# Tuning a helical minibinder against a DUF192 protein

The target was a DUF192 domain-containing protein from unclassified Halobacteriales, possibly a single domain of it: MEIVHQESGEPLATTVEIADTRLARARGLMFRQSIPDDDALVLSYDGQSTRRLHMLFVPFDIDAIWLADGVVQATKRLPAWIGHGRAVADTVVELPVGAADGVEPGDHVRLAQTGQSRSSHVQ

The starting binder had 63 residues: EEEEEEEDEEQIYLIAAIALEEAGGNDDELVEKAEKAYEAIEEDDDKEYTLKVIKLLKKKIKQ

Co-folded model of the target and the binder:
Amino acid sequence: MEIVHQESGEPLATTVEIADTRLARARGLMFRQSIPDDDALVLSYDGQSTRRLHMLFVPFDIDAIWLADGVVQATKRLPAWIGHGRAVADTVVELPVGAADGVEPGDHVRLAQTGQSRSSHVQ
Amino acid sequence: EEEEEEEDEEQIYLIAAIALEEAGGNDDELVEKAEKAYEAIEEDDDKEYTLKVIKLLKKKIKQ
């Protein structure tokens, strides 16, 4: 599975981890040491609402993209520990710094199946 | 469907629970780091969110 920025045709990430439970979304990237250059953590929600991101206990900066029906609502660079952001979304994509540089509100971002995507997890 | 404030409160609870599990008994360092983050945050709403996490951490540490 990969994440594609449709306007540029470029992948934003080629390894995707899905957080689709309340616990997984709340944990996010907490207590990790880094996020690899090709990775994304996708926070997947039921329905659209204001979705707050925090960076407490996240010791590195990230780029974040809020999506509603695949349409970018906001992008923000979130500093380690102190970053916050929110927008109406059904999906939030957390990425390494720099990954969202060409992504603008109104753009289209799609999760696409690829050959060997690691959609892991026993629930 | 949950309201925005109720979702924030659940998230805050889970953040505190996760942090205490990961701290493994090093509770003072955990709280110190969270308080440093709180002091560095400029936006009042973000500070309030962070303060709620800190208060809950302190409450759970006493338990």
């Amino acid at each position: 599975m990969e994440i594609v920025h449709q306007e540029s045709g470029e992948p934003l990430a080629t390894t995707v981890e899905i957080a689709d439970t309340r616990l997984a979304r709340a944990r996010g990237l907490m207590f990790r040491q880094s996020i690899p250059d090709d990775d994304a953590l996708v926070l997947s929600y039921d329905g659209q609402s204001t979705r707050r991101l925090h960076m407490l206990f996240v010791p590195f900066d990230i780029d974040a993209i809020w999506l509603a029906d695949g349409v970018v609502q906001a992008t923000k660079r979130l500093p380690a520990w102190i970053g916050h952001g929110r927008a109406v979304a059904d999906t939030v994509v957390e990425l390494p710094v720099g990954a969202a540089d060409g992504v603008e509100p109104g753009d289209h971002v799609r999760l696409a199946q690829t050959g060997q995507s690691r959609s892991s997890h026993v629930q | 469907e949950e309201e925005e404030e109720e979702e924030d409160e659940e998230q805050i609870y889970l953040i505190a629970a996760i942090a205490l599990e990961e701290a493994g008994g090093n509770d003072d360092e955990l709280v110190e780091k969270a308080e440093k983050a709180y002091e560095a945050i400029e936006e009042d709403d973000d500070k309030e969110y962070t303060l709620k996490v800190i208060k809950l951490l302190k409450k759970k540490i006493k338990q």

The target site combined arginines (Arg22, Arg27, Arg51, Arg52, Arg86) with hydrophobic loop residues (Met30, Phe31, Leu56, Phe57, Trp81, Ile82). Binder helix 1 ran from the target's Arg52 strand to its Arg22 helix, helix 2 covered the loops, and helix 3 faced target Arg52, His84 and Arg86. All structures and binding outcomes here were computed, not measured.

## Across the three helices

The first design was p.Leu14Asp + p.Ala17Val + p.Leu30Ala. Leu14 had rested against target Arg22, Leu23 and Ala26, and Leu30 against target Phe31 and Phe57, while Ala17 had no lasting partner. The set left the design a stronger predicted binder and was kept. Asp14 formed a salt bridge with Arg22 and still touched Ala26, Ala30 retained only Phe57, and Val17 stayed unengaged. Charge pairing plausibly helped, though no replacement was tested alone.

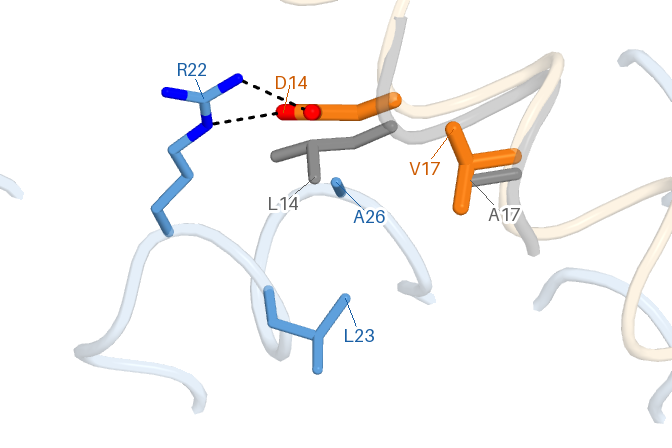
Binder p.Leu14Asp + p.Ala17Val near target Arg22, Leu23 and Ala26, with old side chains gray, new ones orange and target residues blue. These views use one predicted model apiece and draw its polar contacts as dashes; a bond that most other predictions lack is treated as absent in the text.

Next came p.Asp27Lys + p.Ala34Val + p.Asp44Pro + p.Tyr49Phe. Neither aspartate had engaged the target, Ala34 had grazed target Leu56 and Phe57, and Tyr49 had lain against target Arg52, His54 and His84. For this set, predicted binding was higher, and all four were carried forward. Val34 settled onto Leu56 and Phe57, Phe49 kept only Arg52, and Lys27 and Pro44 found no partners. Valine may have filled the hydrophobic patch better, but the credit could not be divided.

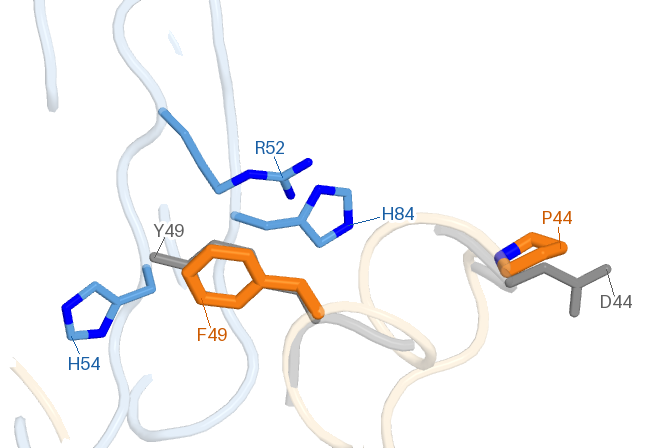
Binder p.Tyr49Phe + p.Asp44Pro with target Arg52, His54 and His84.

The replacement p.Glu1Ser changed the binder's first residue, which had no stable hold on the target. I'd call it a predicted winner, and it joined the best design so far. Ser1 made no lasting contact either, so the contacts did not explain the gain.

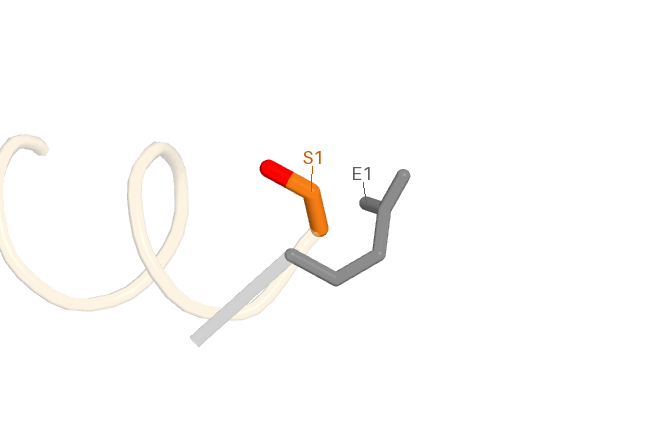
Binder p.Glu1Ser, with no target residue near enough to draw.

## Facing the target's arginines

In p.Glu7Ser + p.Glu22Val + p.Asp45Glu + p.Phe49Ser, Glu7 had hydrogen-bonded to target Ser49, and Glu22 had paired with target Arg27 while touching Phe31. Asp45 had bridged target Arg52 and Arg86, and Phe49 had leaned on Arg52. Following these replacements, the target was predicted to be bound far worse than by the best design so far. No reliable binding arrangement emerged, perhaps because charge pairing and packing were disturbed together.

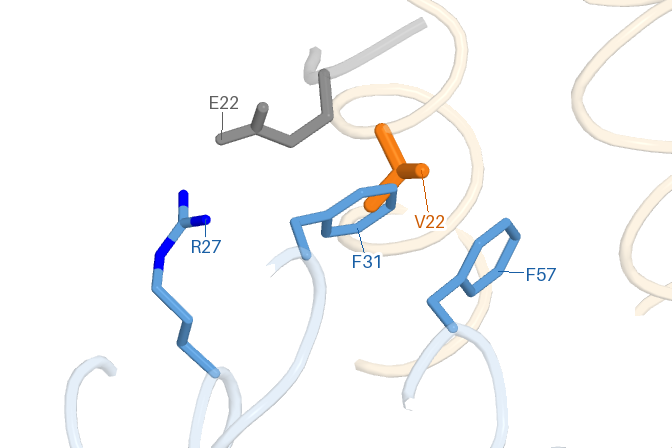
Binder p.Glu22Val, overlaid on the earlier design's pose, with target Arg27, Phe31 and Phe57.

With p.Asp8Glu, an acid paired with target Arg52 grew by one carbon. This variant was about level with the best design so far in computed binding and was not kept. Glu8 made the same salt bridge, suggesting that either length could reach.

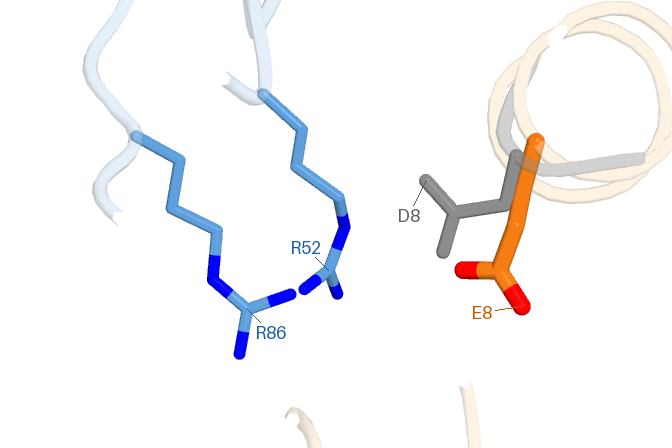
Binder p.Asp8Glu with target Arg52 and Arg86.

The replacement p.Glu10Ser removed a glutamate that both lay against target Arg22 and paired with its charge. The predicted outcome was essentially unchanged affinity, so Glu10 stayed. Ser10 hydrogen-bonded to Arg22, and the salt bridge appeared dispensable.

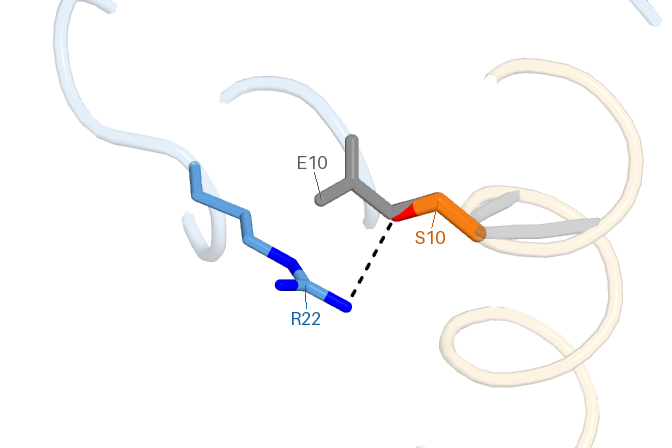
Binder p.Glu10Ser beside target Arg22.

Then p.Glu10Tyr exchanged that same partner of target Arg22 for an aromatic residue. It left an about equally good predicted binder and was set aside. Tyr10 rested against the arginine without a salt bridge, so extra bulk seemed acceptable too.

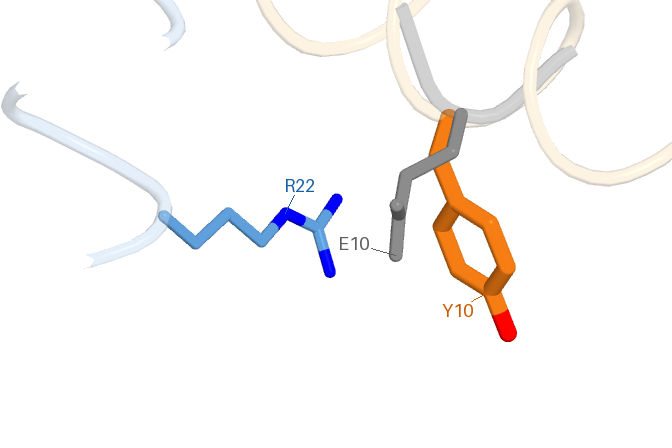
Binder p.Glu10Tyr beside target Arg22.

With p.Glu10Gln, the residue facing target Arg22 kept its length but lost its charge. Modelled binding was steady, and Glu10 again remained. Gln10 lay against Arg22, while binder Asp46 gained a salt bridge to target Arg86. Position 10 may have been permissive because binder Asp14 already supplied Arg22 with an acid.

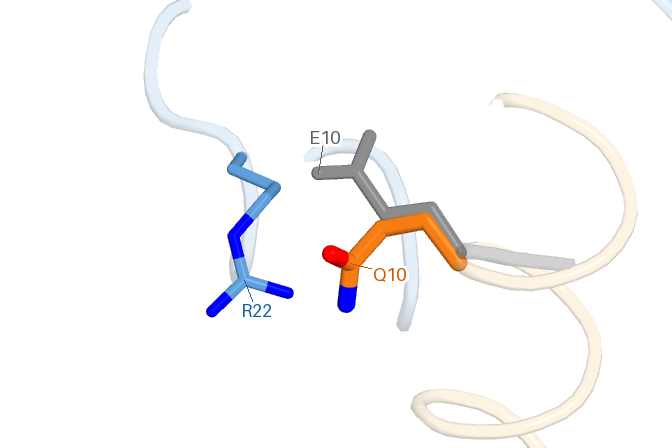
Binder p.Glu10Gln beside target Arg22.

## The hydrophobic patch and its borders

The replacement p.Ile18Leu reshaped a side chain nestled among target Leu23, Ala26, Arg27, Met30 and Phe31. I'd call it neutral for predicted binding, and it was not adopted. Leu18 lost Leu23 and Met30, while binder Ile15 picked up target Leu56, possibly compensating.

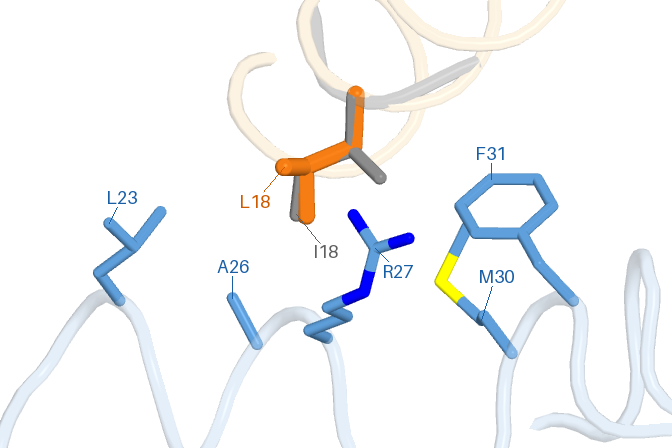
Binder p.Ile18Leu among target Leu23, Ala26, Arg27, Met30 and Phe31.

Before p.Glu7Asp + p.Gln11Glu + p.Ala37Met, Glu7 had hydrogen-bonded to target Ser49 and Gln11 to the backbone of target Arg52, while Ala37 had touched target Trp81. Following the changes, the target was expected to be bound far worse. Both hydrogen bonds disappeared. Met37 reached target Leu56, Phe57 and Trp81, but binder Ala30, Lys33 and Val34 each lost a contact there. The missing bonds, crowding by methionine, or both could have been responsible.

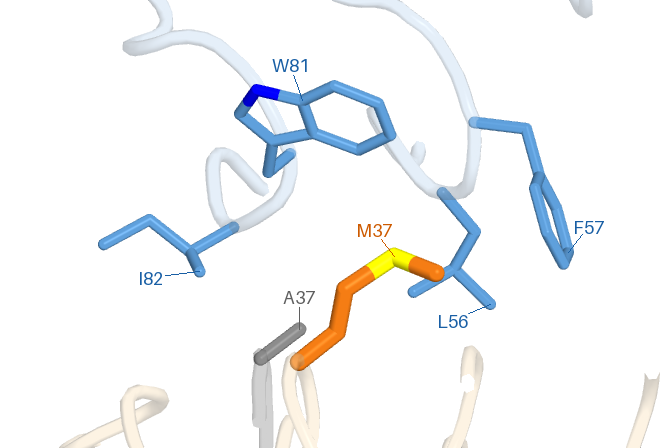
Binder p.Ala37Met with target Leu56, Phe57, Trp81 and Ile82.

Another design combined p.Ala19Val + p.Val34Leu + p.Ile41Ala + p.Phe49Tyr. On the target, Ala19 had touched Phe57, Val34 both Leu56 and Phe57, Ile41 had met Ile82, and Phe49 had met Arg52. This variant was a much weaker predicted binder than the best design so far. Val19 added target Phe31, but Leu34 lost Leu56, Ala41 lost Ile82, and Tyr49 only brushed Arg52. Packing lost in several places probably outweighed the additions.

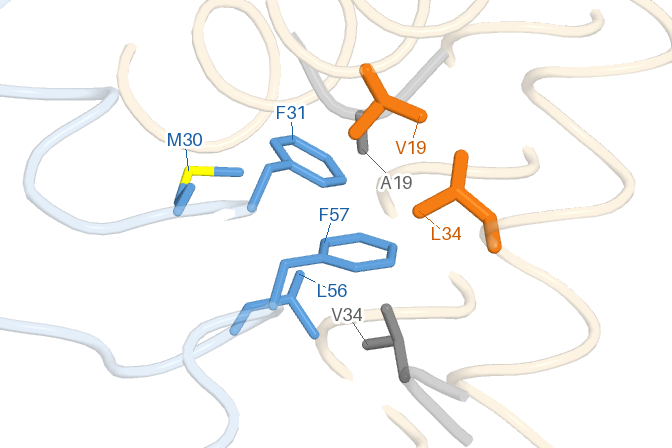
Binder p.Ala19Val + p.Val34Leu with target Met30, Phe31, Leu56 and Phe57.

The set p.Glu10Leu + p.Asp45Glu + p.Asp46Phe + p.Phe49Ile altered partners of the target's arginines. Glu10 had paired with Arg22, Asp45 with Arg52 and Arg86, and Asp46 with Arg52 while touching target His84. Phe49 had rested on Arg52. The predicted outcome was a large loss of affinity. The binder could not be placed with confidence, so disruption around Arg52 was only a plausible explanation.

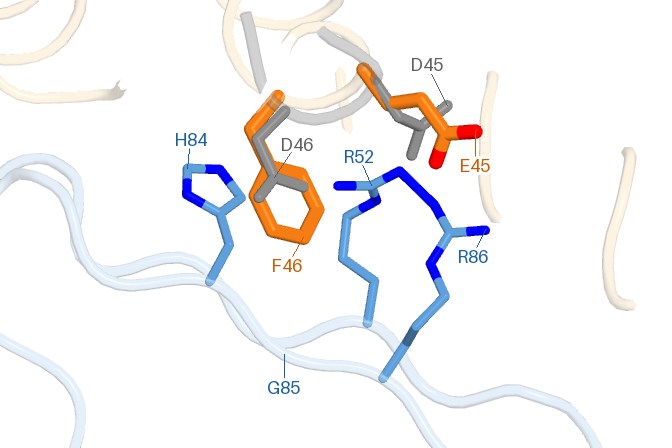
Binder p.Asp46Phe + p.Asp45Glu, overlaid on the earlier design's pose, with target Arg52, His84, Gly85 and Arg86.

In p.Glu10Asp + p.Ile15Phe + p.Glu22Tyr, the outgoing glutamates had paired with target Arg22 and Arg27, respectively, and Ile15 had sat against target His54. The set left a far weaker predicted binder, with no dependable model of the complex. The new rings may have been too bulky, or the Arg27 salt bridge may have been missed.

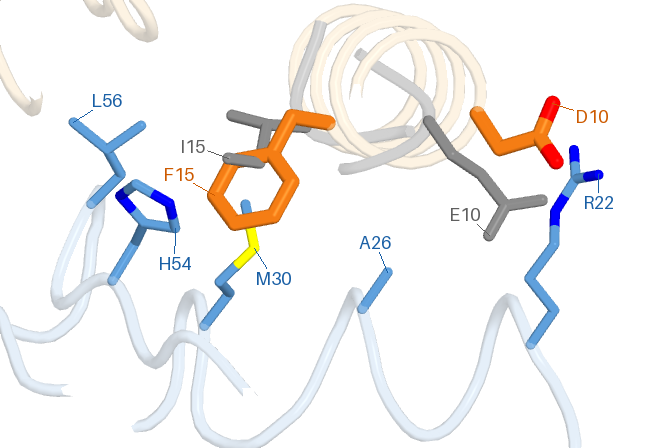
Binder p.Ile15Phe + p.Glu10Asp with target Arg22, Ala26, Met30, His54 and Leu56.

Then p.Ala19Asp + p.Ala30Leu + p.Ala37Leu replaced three alanines, the first two against target Phe57 and the third against target Trp81. For this design, computed binding was much lower, and its placement was uncertain. Burying a charge beside Phe57 or crowding Trp81 could have been costly. Leu30 was a less obvious suspect, having fitted in the starting binder.

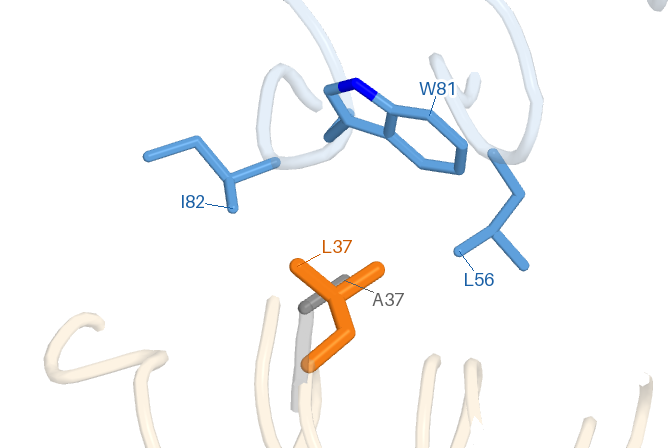
Binder p.Ala37Leu with target Leu56, Trp81 and Ile82.

On its own, p.Ala19Ile enlarged one of those neighbors of target Phe57. I'd call it neutral in the prediction, and Ala19 stayed. Ile19 touched target Met30 and Phe57, while binder Ala30 lost Phe57. Hydrophobic bulk apparently fitted here but mostly rearranged the packing.

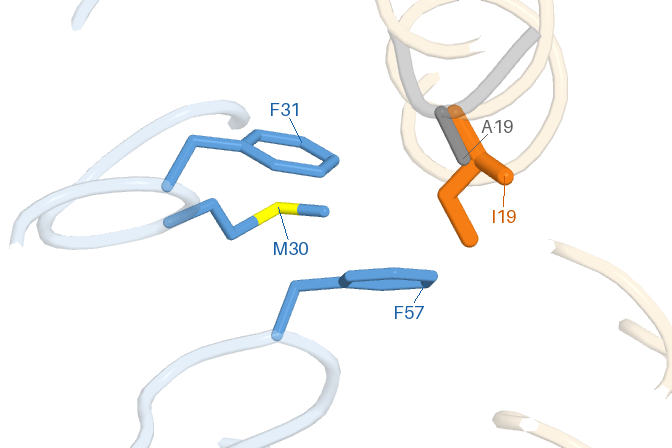
Binder p.Ala19Ile with target Met30, Phe31 and Phe57.

## Along the target's strands and beyond

The replacement p.Gln11Asn shortened the amide that had hydrogen-bonded to the backbone of target Arg52. Afterward, the target was predicted to be bound about as well as before, and Gln11 was retained. Asn11 only skimmed Arg52, while binder Glu7 traded target Ser49 for a salt bridge with Arg51, perhaps offsetting the lost bond.

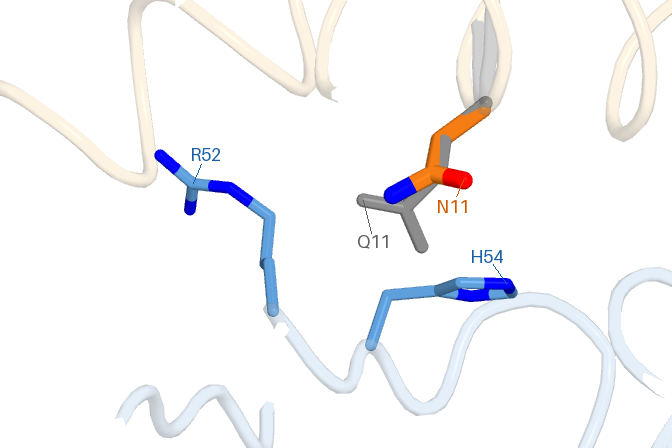
Binder p.Gln11Asn with target Arg52 and His54.

With p.Glu7Asn, the hydrogen-bond partner of target Ser49 became shorter and neutral. This variant roughly matched the best design so far in modelled binding and was not kept. Asn7 preserved the bond, which suggested that charge was unnecessary here.

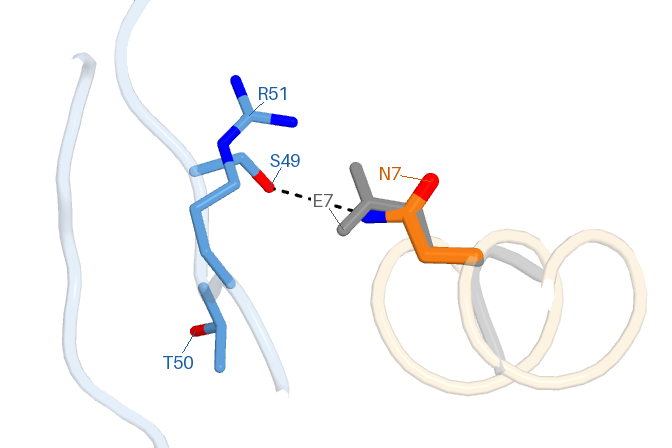
Binder p.Glu7Asn with target Ser49, Thr50 and Arg51.

The replacement p.Asp46Ser removed an acid that had paired with target Arg52 and touched His84. The predicted outcome was little change in affinity, so Asp46 remained. Ser46 lay against His84 and hydrogen-bonded to it. Binder Asp8 and Asp45 probably still satisfied Arg52.

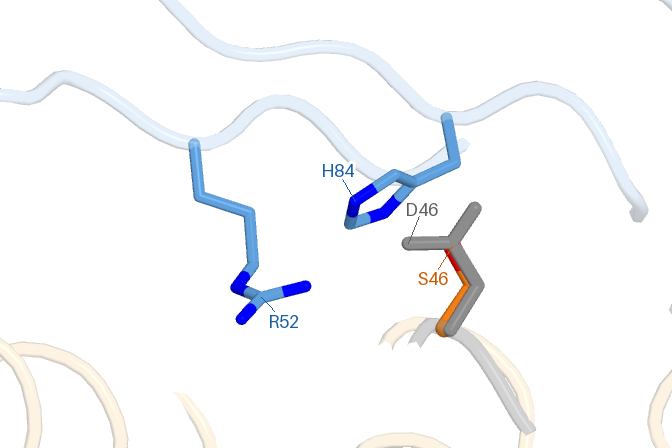
Binder p.Asp46Ser with target Arg52 and His84.

In p.Ile18Met + p.Ala37Ile + p.Asp45Gln, Ile18 had covered target Leu23, Ala26, Arg27, Met30 and Phe31, Ala37 had touched target Trp81, and Asp45 had bridged target Arg52 and Arg86. The set left a weaker predicted binder. Met18 lost Leu23, and Gln45 lost both salt bridges. Ile37 added target Leu56 and Phe57, but neighboring contacts shifted, and binder Glu22 lost its bridge to Arg27. Lost charge pairing and crowding were both plausible causes.

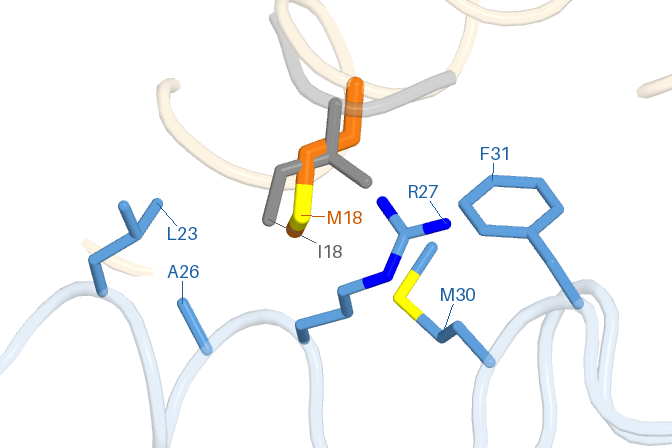
Binder p.Ile18Met among target Leu23, Ala26, Arg27, Met30 and Phe31.

## The whole interface

The best design overall carried p.Glu1Ser + p.Leu14Asp + p.Ala17Val + p.Asp27Lys + p.Leu30Ala + p.Ala34Val + p.Asp44Pro + p.Tyr49Phe. It was predicted to bind far better than the start, with a confidently modelled interface.

Its sequence was: SEEEEEEDEEQIYDIAVIALEEAGGNKDEAVEKVEKAYEAIEEPDDKEFTLKVIKLLKKKIKQ

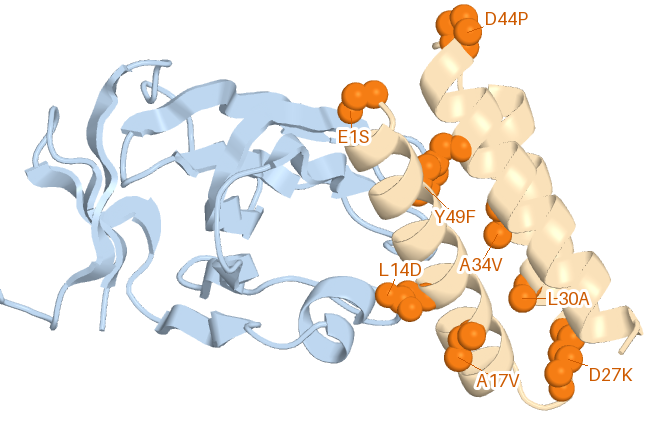
The final complex, with the target pale blue, the binder pale orange and side chains that differ from the start as orange spheres.

The predictions favored compact hydrophobic packing bordered by acids. Binder Asp14 paired with target Arg22, Glu22 with Arg27, and Asp45 with Arg52 and Arg86. Between them, binder Ile15 met target His54, Ile18 covered the Leu23 to Phe31 surface, and Phe49 lay on Arg52. The target's loops took binder Ala19, Ala30, Val34, Ala37 and Ile41. Most of these preferences rested on combined replacements, so they were tentative individually.

The models tolerated either acid at binder position 8, varied side chains at 10, asparagine at 7 or 11, leucine at 18, isoleucine at 19 and serine at 46, each tested singly. They disfavored every combination that enlarged Ala37, replaced Glu22, Asp45 or Phe49, or put a ring at 15 or a charge at 19, making those the changes I would avoid.